Side-chain variants of a minibinder against an Actinocorallia methyltransferase family protein

The target is a methyltransferase family protein from Actinocorallia, or possibly one domain of it: MTVMSEETVTAAVREFCGYAEPELDLEDVCLEVRAGAAEVGRALARRVRHITALDESLEALADGKRRADRDALTNITFQRGDAAALPYLDRTFTLLLCNDALGTVADPVAVLRELVRVSRPGAGIVVADPDFSEADLCALVVAAGGEIKRSKTSGSRAFVHATAH

The starting design is a minibinder of 64 residues: MTLEEIAKELRDKYIEENPDALSPVVFIRDGDLFVAILSEDDIVKGYKVEDGELKYVEERKVKR

Modelled complex:
């Protein structure tokens, strides 16, 4: 089994990872929220110090764990939790990731506020979503307390990189 | 011993002693190594690692 996940990593996941690539550092302690089976987290694991993948679905997390074990990824852990009430202390993570999930939560600003809360000062926050325009996604991030560094639109998806203060 | 090896040992020891606890998060804050542990009562406790020991620093109740 290859170190890279399966050849069939979705185009959306590959595009998100490419957008996040300039922000990756081998010392990063990352959180991926609403991770599902952690396709993003598993794809980035060898580029950072550690990834915590958080999701509400035990079934998705179990699938992610099996796939991480198959790929011999030893620096990713899986946590059941609510992204709007993260079970972490303030200023814990250096890189926060949320791919294609904000359009499905009841309160996207509440989720983004939690990402900002658990971010160290200057931490990278990378989000992408097909359900918000670029302008609307930036506005949500600013409302949550993030400082926009860059954004783009690619097809139907908006991408934002912000920092926490 | 590296910080990663220390963190792994502390995580493994904690999980062995507290099998119902969620996985601890290990991170660096202000130059110090920290471990954050979620307990069954939805409190996250933060500890600084000093001389191989966990020194309590703070906590936060998880809001639901």
């Amino acid at each position: 089994m290859t170190v890279m996940s399966e050849e069939t990593v979705t185009a959306a996941v590959r595009e998100f990872c490419g957008y996040a690539e300039p922000e990756l550092d081998l010392e990063d302690v990352c959180l991926e929220v609403r991770a599902g089976a952690a396709e993003v987290g598993r794809a980035l694991a060898r580029r950072v110090r550690h990834i915590t993948a958080l999701d509400e679905s035990l079934e998705a997390l179990a699938d992610g764990k099996r796939r991480a074990d198959r790929d011999a990824l030893t620096n990713i852990t899986f946590q059941r939790g609510d992204a709007a009430a993260l079970p972490y202390l303030d200023r814990t993570f250096t890189l926060l990731l949320c791919n294609d999930a904000l359009g499905t939560v009841a309160d996207p600003v509440a989720v983004l506020r939690e990402l900002v809360r658990v971010s160290r000062p200057g931490a990278g926050i990378v989000v992408a979503d097909p359900d918000f325009s670029e302008a609307d996604l930036c506005a949500l991030v600013v409302a949550a307390g993030g400082e926009i560094k860059r954004s783009k639109t690619s097809g139907s998806r908006a991408f934002v990189h912000a920092t926490a203060h | 011993m590296t910080l990663e090896e220390i963190a792994k040992e502390l995580r493994d020891k904690y999980i062995e002693e507290n099998p119902d606890a969620l996985s601890p998060v290990v991170f660096i804050r202000d130059g110090d190594l920290f471990v954050a542990i979620l307990s069954e009562d939805d409190i996250v406790k933060g500890y600084k690692v000093e001389d191989g020991e966990l020194k309590y620093v703070e906590e936060r109740k998880v809001k639901r």

The site centres on a target loop that includes Pro87, Tyr88, Leu89, Asp90, Arg91, Thr92 and Phe93. It offers nonpolar side chains for packing, along with backbone groups and a hydroxyl for hydrogen bonding. Around it lie the target's Gln79 on a strand, Arg117 on a helix, and Arg49 and Arg120 in other loops. The binder meets this surface mainly with its four strands, while its first helix reaches Arg49. All structures and effects on binding described here are computed predictions, not laboratory measurements. Each variant is made from the running best and ranked against it.

Trial 1. Mutating the binder's glutamate 4 to tyrosine moves predicted binding upward. Glu4, on the first helix, forms a salt bridge with the target's Arg49 but also lies near the target's Glu27, which shares its negative charge. Tyr4 gives up the salt bridge and still rests against Arg49. A neutral ring probably helps by removing the repulsion while keeping a broad surface against the arginine. The mutation is carried forward.

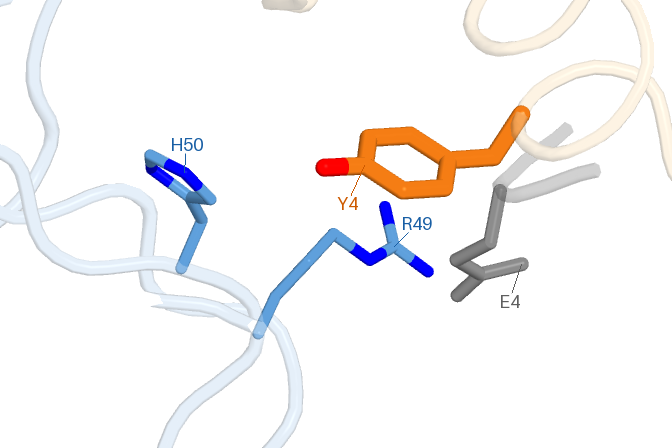
Glutamate 4 to tyrosine, with the old side chain in gray, the new one in orange and the target's Arg49 and His50 in blue. These views use one predicted model apiece and draw its polar contacts as dashes; some don't hold up in repeat predictions, and the text doesn't count them.

Trial 2. As far as predicted binding goes, valine 44 to leucine is severely detrimental. Val44, on the binder's third strand, sits against the target's Pro87, Tyr88 and Leu89. With leucine, the complex cannot be modelled reliably. Leucine is longer and branches farther from the backbone, so it may not fit the space that valine fills. Val44 stays.

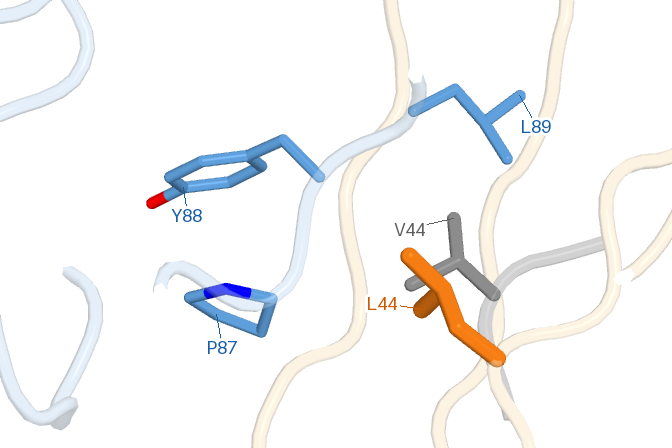
Valine 44 to leucine, with the target's Pro87, Tyr88 and Leu89.

Trial 3. The tyrosine 4 to isoleucine variant is predicted to leave the binder far less able to bind the target. Tyr4 lies against the target's Arg49, whereas the variant has no dependable placement from which to read contacts. Glutamate and tyrosine both reach the arginine, and the shorter, wholly nonpolar isoleucine may be a poor partner for it. Tyr4 is retained.

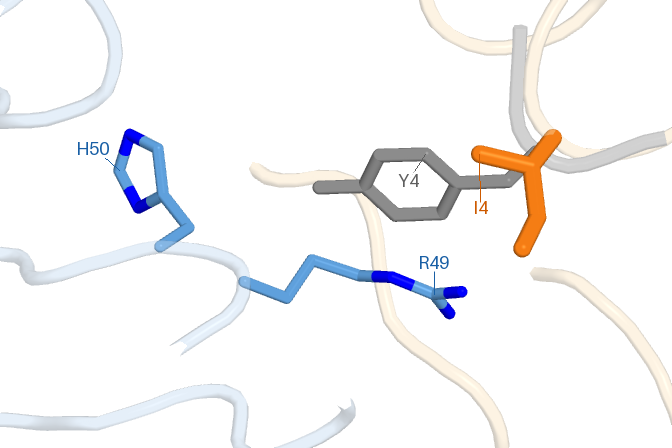
Tyrosine 4 to isoleucine, laid onto the earlier design's pose, with the target's Arg49 and His50.

Trial 4. With serine 23 mutated to glutamate, the target is expected to be engaged far worse than by the running best. Ser23, on the binder's first strand, touches the target's Gln79 and makes a backbone hydrogen bond with it. The variant's position on the target is uncertain, but a long, charged side chain could plausibly obstruct so close an approach. The mutation is dropped.

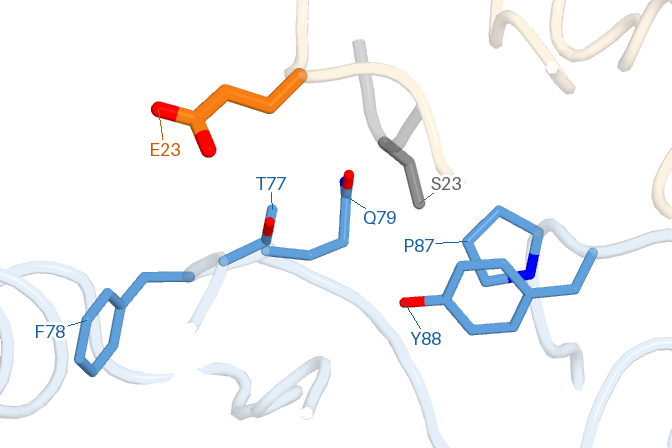
Serine 23 to glutamate, with the target's Thr77, Phe78, Gln79, Pro87 and Tyr88.

Trial 5. Against the target, leucine 38 to lysine makes for a much worse predicted binder. Leu38, on the second strand, covers the target's Pro87, and the lysine variant yields no trustworthy complex. The likely cost is that of replacing a nonpolar partner for the proline ring with a charged group that prefers water. Leu38 stays.

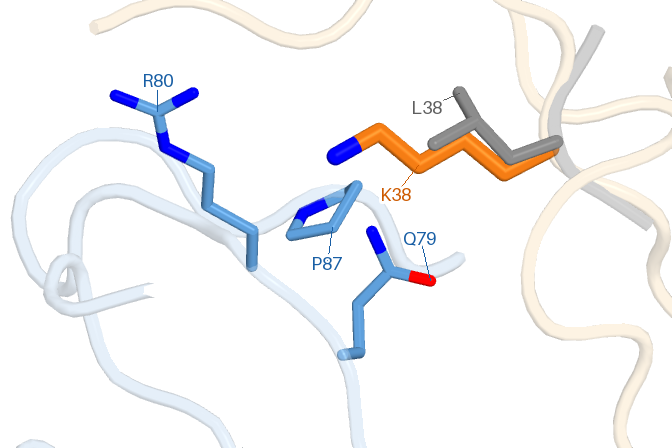
Leucine 38 to lysine, laid onto the earlier design's pose, with the target's Gln79, Arg80 and Pro87.

Trial 6. The binder carrying both valine 44 to leucine and arginine 60 to glutamine falls far short of the running best in predicted binding. Val44 contacts the target's Pro87 through Leu89. Arg60, on the fourth strand, forms a salt bridge with the target's Asp90 and leans on Arg117 despite their like charges. The double variant cannot be placed with confidence. Since Leu44 alone causes a large loss, the effect of Gln60 is unresolved, beyond its failure to offer a rescue. Neither mutation is kept.

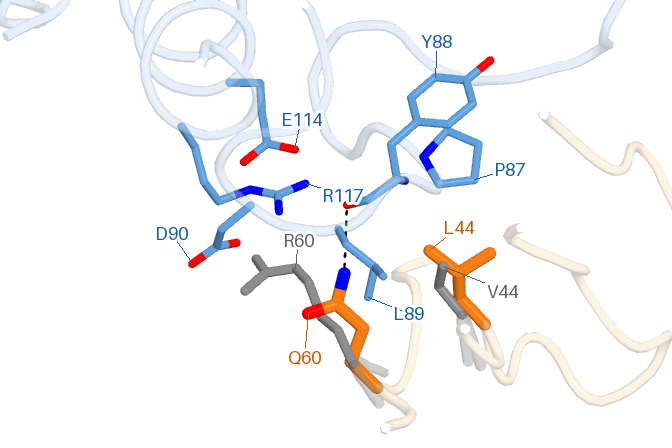
Arginine 60 to glutamine and valine 44 to leucine, with the target's Pro87 through Asp90, Glu114 and Arg117.

Trial 7. Isoleucine 28 to glutamate shifts predicted binding upward. In the running best, Ile28 on the first strand only grazes the target's Arg49 and Arg120. Glu28 makes a salt bridge and a backbone hydrogen bond with Arg120, and the binder's neighbouring Phe27 gains contact with the target's Leu89. A negative charge appears to suit this arginine-rich edge of the site. Glu28 joins the running best.

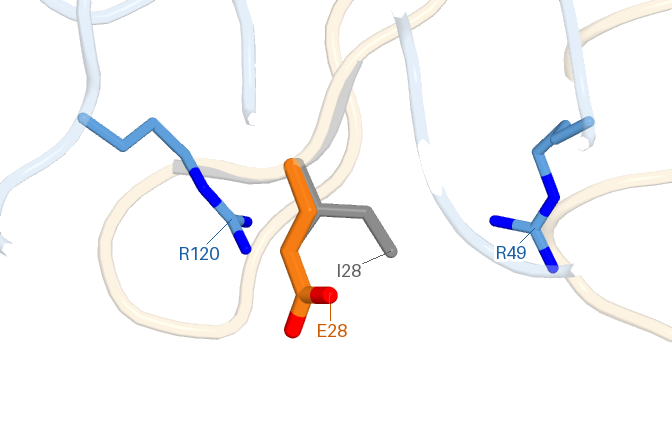
Isoleucine 28 to glutamate, with the target's Arg49 and Arg120.

Trial 8. For modelled binding, alanine 36 to glutamine is beneficial. Ala36, on the second strand, reaches only the target's Leu89. Gln36 lies against both Tyr88 and Leu89, and forms hydrogen bonds to the Leu89 backbone and to Thr92. Its length and terminal amide seem to serve both the nonpolar and the polar parts of the loop. The mutation is carried forward.

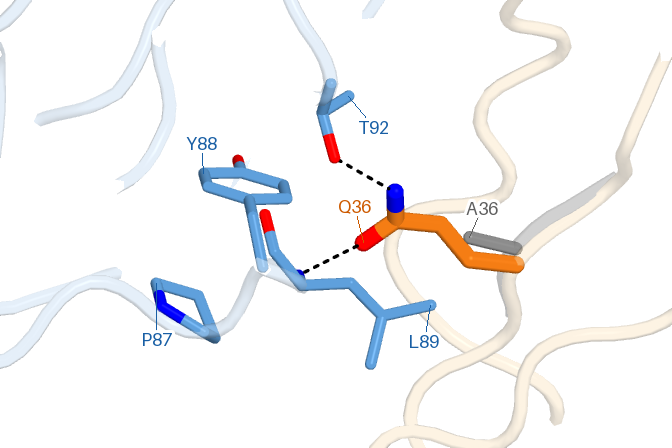
Alanine 36 to glutamine, with the target's Pro87, Tyr88, Leu89 and Thr92.

Trial 9. The arginine 29 to tryptophan variant is expected to be far less able to bind. Arg29, on the first strand, donates a hydrogen bond to the backbone of the target's Asp90, although it sits near the positive Arg91. Tryptophan would remove that repulsion, yet no reliable bound arrangement emerges. Its rigid ring may be too bulky, or unable to reproduce the hydrogen bond. Arg29 stays.

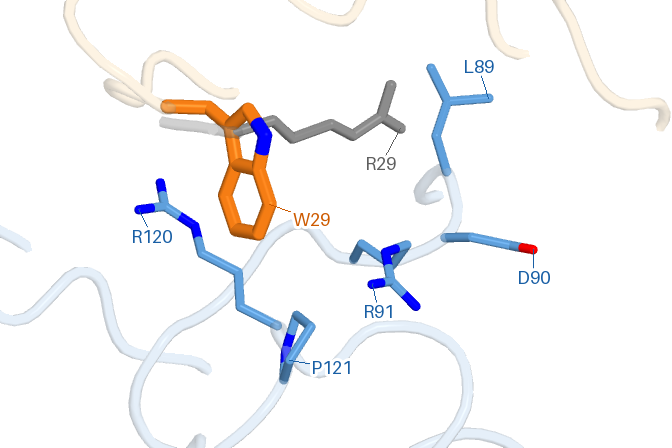
Arginine 29 to tryptophan, with the target's Leu89, Asp90, Arg91, Arg120 and Pro121.

Trial 10. With glutamate 59 to isoleucine and valine 62 to phenylalanine in place, the target is predicted to be engaged worse than by the running best. On the fourth strand, position 59 loses its faint contact with the target's Leu89. In the following loop, Val62 touches the target's Pro87, while Phe62 spreads over Leu86, Pro87 and Tyr88. The binder's Val25 gains contact with the target's Thr92, but Val44 loses contact with Tyr88. The larger ring may disturb nearby packing, though the two mutations cannot be judged separately. Both are dropped.

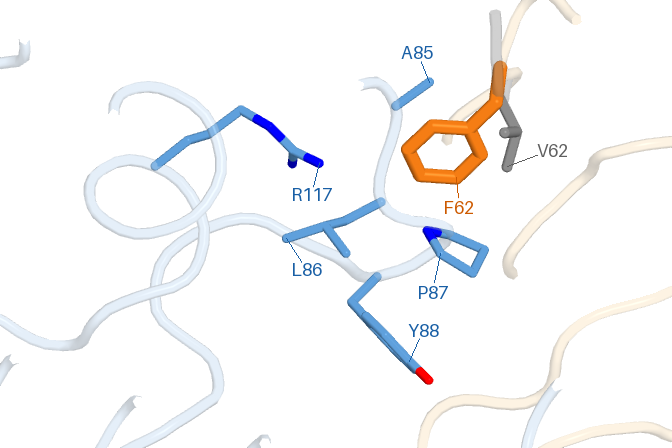
Valine 62 to phenylalanine, with the target's Ala85 through Tyr88 and Arg117.

Trial 11. Glutamate 58 to leucine makes for a much worse binder in the prediction. Both side chains, on the fourth strand, rest against the target's Leu89. The only other change is that the binder's Arg29 no longer lies close to the target's Arg91, so the contacts do not explain the loss. Glu58 is retained.

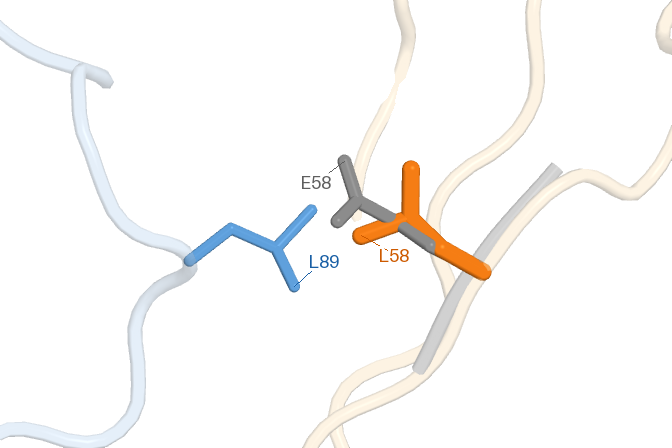
Glutamate 58 to leucine, with the target's Leu89.

Trial 12. The binder carrying lysine 8 to glutamate and valine 26 to isoleucine outperforms the running best in computed binding. Position 8, on the first helix, has no consistent target contact in either form, and position 26, on the first strand, merely brushes the target's Val29 before and after. The contacts give no reason for the gain. A more negative charge or better internal packing might contribute, but neither mutation is tested alone. Both are carried forward.

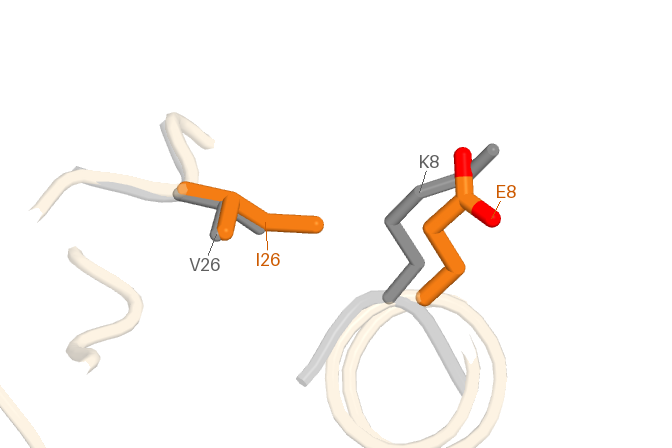
Valine 26 to isoleucine and lysine 8 to glutamate, with no target residue near enough to be drawn.

Trial 13. Aspartate 30 to serine leaves predicted binding about where it is. Asp30, in a binder loop, forms a salt bridge with the target's Arg91, while Ser30 makes no lasting contact. Two hydrogen bonds appear elsewhere, from the binder's Ser23 to the target's Tyr88 and from the binder's Arg29 to the Arg91 backbone. These may offset the loss, or the salt bridge may contribute little. The running best keeps Asp30.

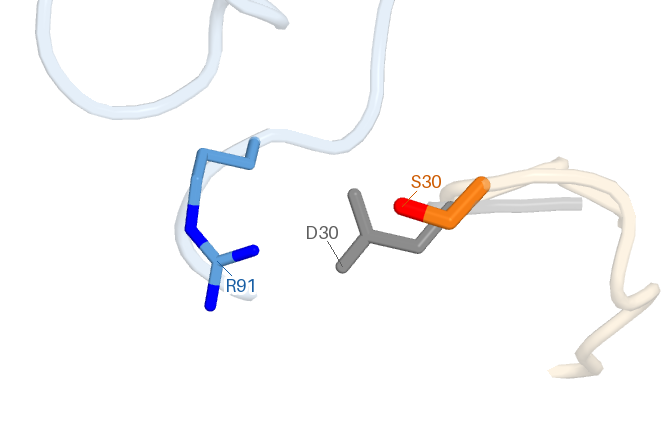
Aspartate 30 to serine, with the target's Arg91.

Trial 14. Where predicted binding is concerned, glutamine 36 to valine is highly detrimental. Val36 hardly reaches the target's Leu89, and it gives up the contact with Tyr88 and both hydrogen bonds. The binder's Ser23 also loses its hydrogen bond to the target's Gln79. Valine appears to lack both the reach and the polar tip that this position uses. Gln36 stays.

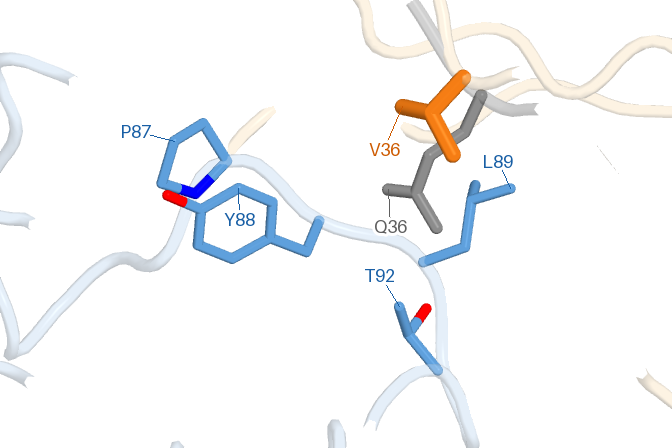
Glutamine 36 to valine, with the target's Pro87, Tyr88, Leu89 and Thr92.

Trial 15. The variant combining proline 24 to serine and phenylalanine 34 to leucine is predicted to be better able to bind. On the first strand, Ser24 lightly touches the target's Thr77, where proline makes no regular contact. Position 34, on the second strand, has no stable contact either way. The target's Gln79 now packs against the binder's Leu38 instead of Ser23, and the binder's Phe27 loses contact with Leu89. Replacing proline restores a backbone NH and may relax the strand, but the gain belongs to the pair. Both mutations are kept.

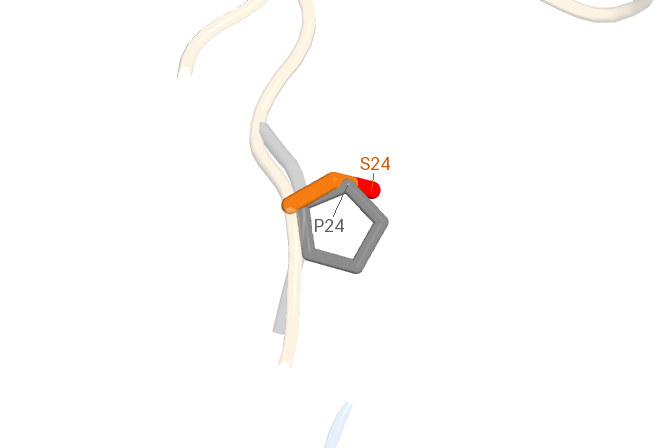
Proline 24 to serine, with no target residue near enough to be drawn.

Trial 16. With glutamine 36 mutated to aspartate, modelled engagement of the target is far worse than for the running best. No credible bound position is found. Aspartate is shorter than glutamine and its charged side chain cannot donate a hydrogen bond, so it probably fails to reproduce the bonds to the target's Leu89 backbone and Thr92 while putting a charge beside nonpolar groups. The mutation is dropped.

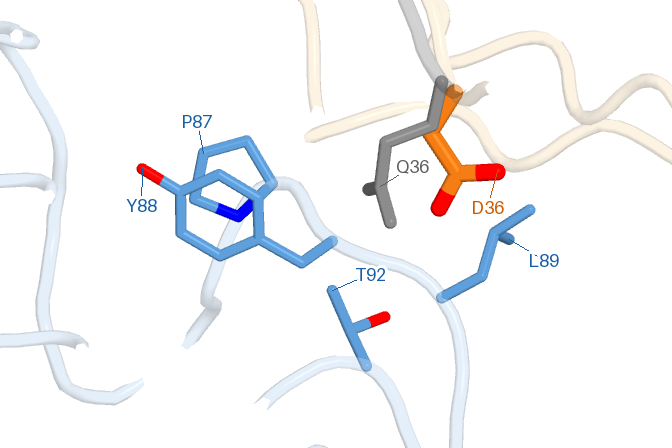
Glutamine 36 to aspartate, with the target's Pro87, Tyr88, Leu89 and Thr92.

Trial 17. Against the target, glutamine 36 to leucine makes for a worse predicted binder. Leu36 preserves the packing against the target's Tyr88 and Leu89 but forms neither hydrogen bond. The loss is milder than with valine or aspartate, which suggests that packing supplies part of glutamine's value and hydrogen bonding adds to it. Gln36 is retained.

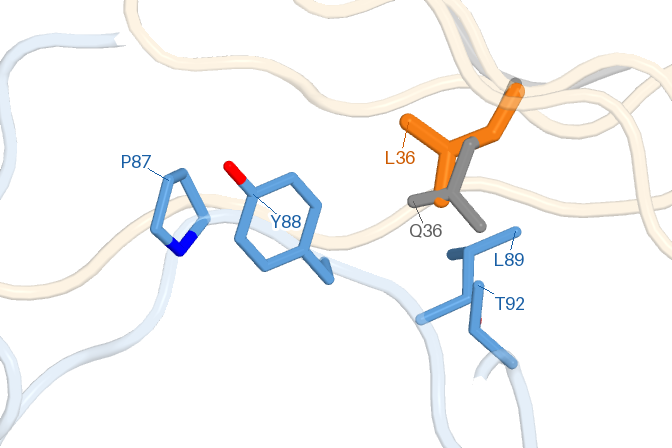
Glutamine 36 to leucine, with the target's Pro87, Tyr88, Leu89 and Thr92.

Trial 18. The binder carrying glutamate 28 to valine and glutamine 36 to leucine is predicted to underperform the running best by a wide margin. The complex is too uncertain for its contacts to be read. Leu36 alone loses two hydrogen bonds and costs less, so Val28 appears to add to the damage in this combination. In the running best, Glu28 now only skims the target's Arg91 and Arg120, but its charge may still attract them at a distance. Neither mutation is kept.

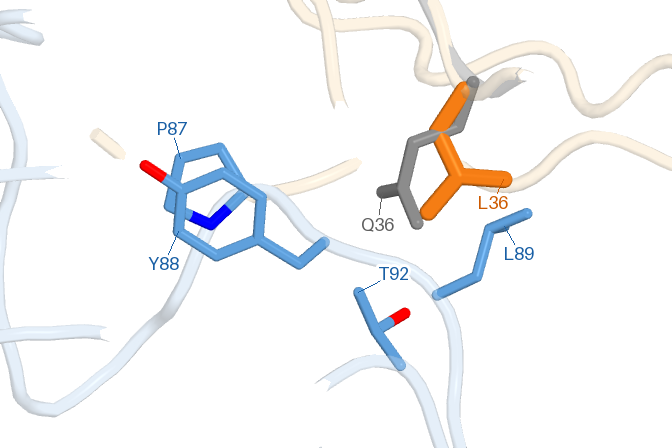
Glutamine 36 to leucine, laid onto the earlier design's pose, with the target's Pro87, Tyr88, Leu89 and Thr92.

The best design of the series is that of trial 15, which ranks far above the start in predicted binding and has a confidently modelled interface. It carries Tyr4, Glu8, Ser24, Ile26, Glu28, Leu34 and Gln36: MTLYEIAEELRDKYIEENPDALSSVIFERDGDLLVQILSEDDIVKGYKVEDGELKYVEERKVKR

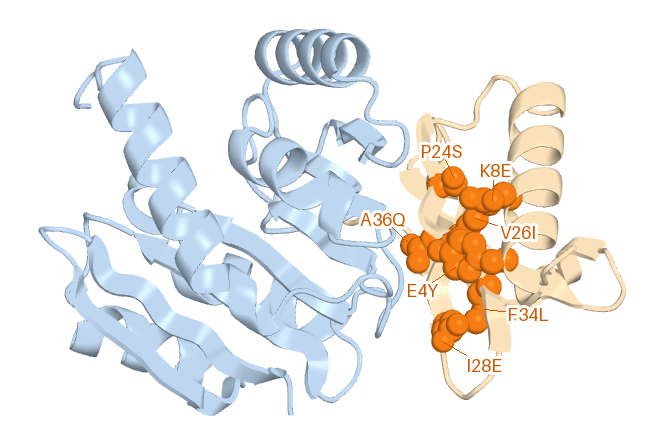
The whole final complex, with the target in pale blue, the binder in pale orange and the side chains that differ from the start as orange spheres.

For this target, the predictions favor a sheet that fits closely against the loop from Pro87 to Phe93. The binder's Val25, Phe27, Leu38, Val44 and Val62 supply the nonpolar contact. Among them, position 36 does best with glutamine, which is long enough to pack and can hydrogen bond to the target's Leu89 backbone and Thr92. At the edges, the favored binder residues are a small Ser23 beside the target's Gln79, an aromatic Tyr4 against Arg49, Arg29 reaching the Asp90 backbone, an acidic Glu28 near Arg120, and Glu58 against Leu89. The salt bridge from the binder's Asp30 appears dispensable.

The predictions disfavor leucine at binder positions 44 and 58, lysine at 38, glutamate at 23, isoleucine at 4, tryptophan at 29, and shorter or nonpolar replacements for Gln36. They also caution against adding hydrophobic bulk for its own sake, since this site appears to reward close fit and well-placed hydrogen bonds.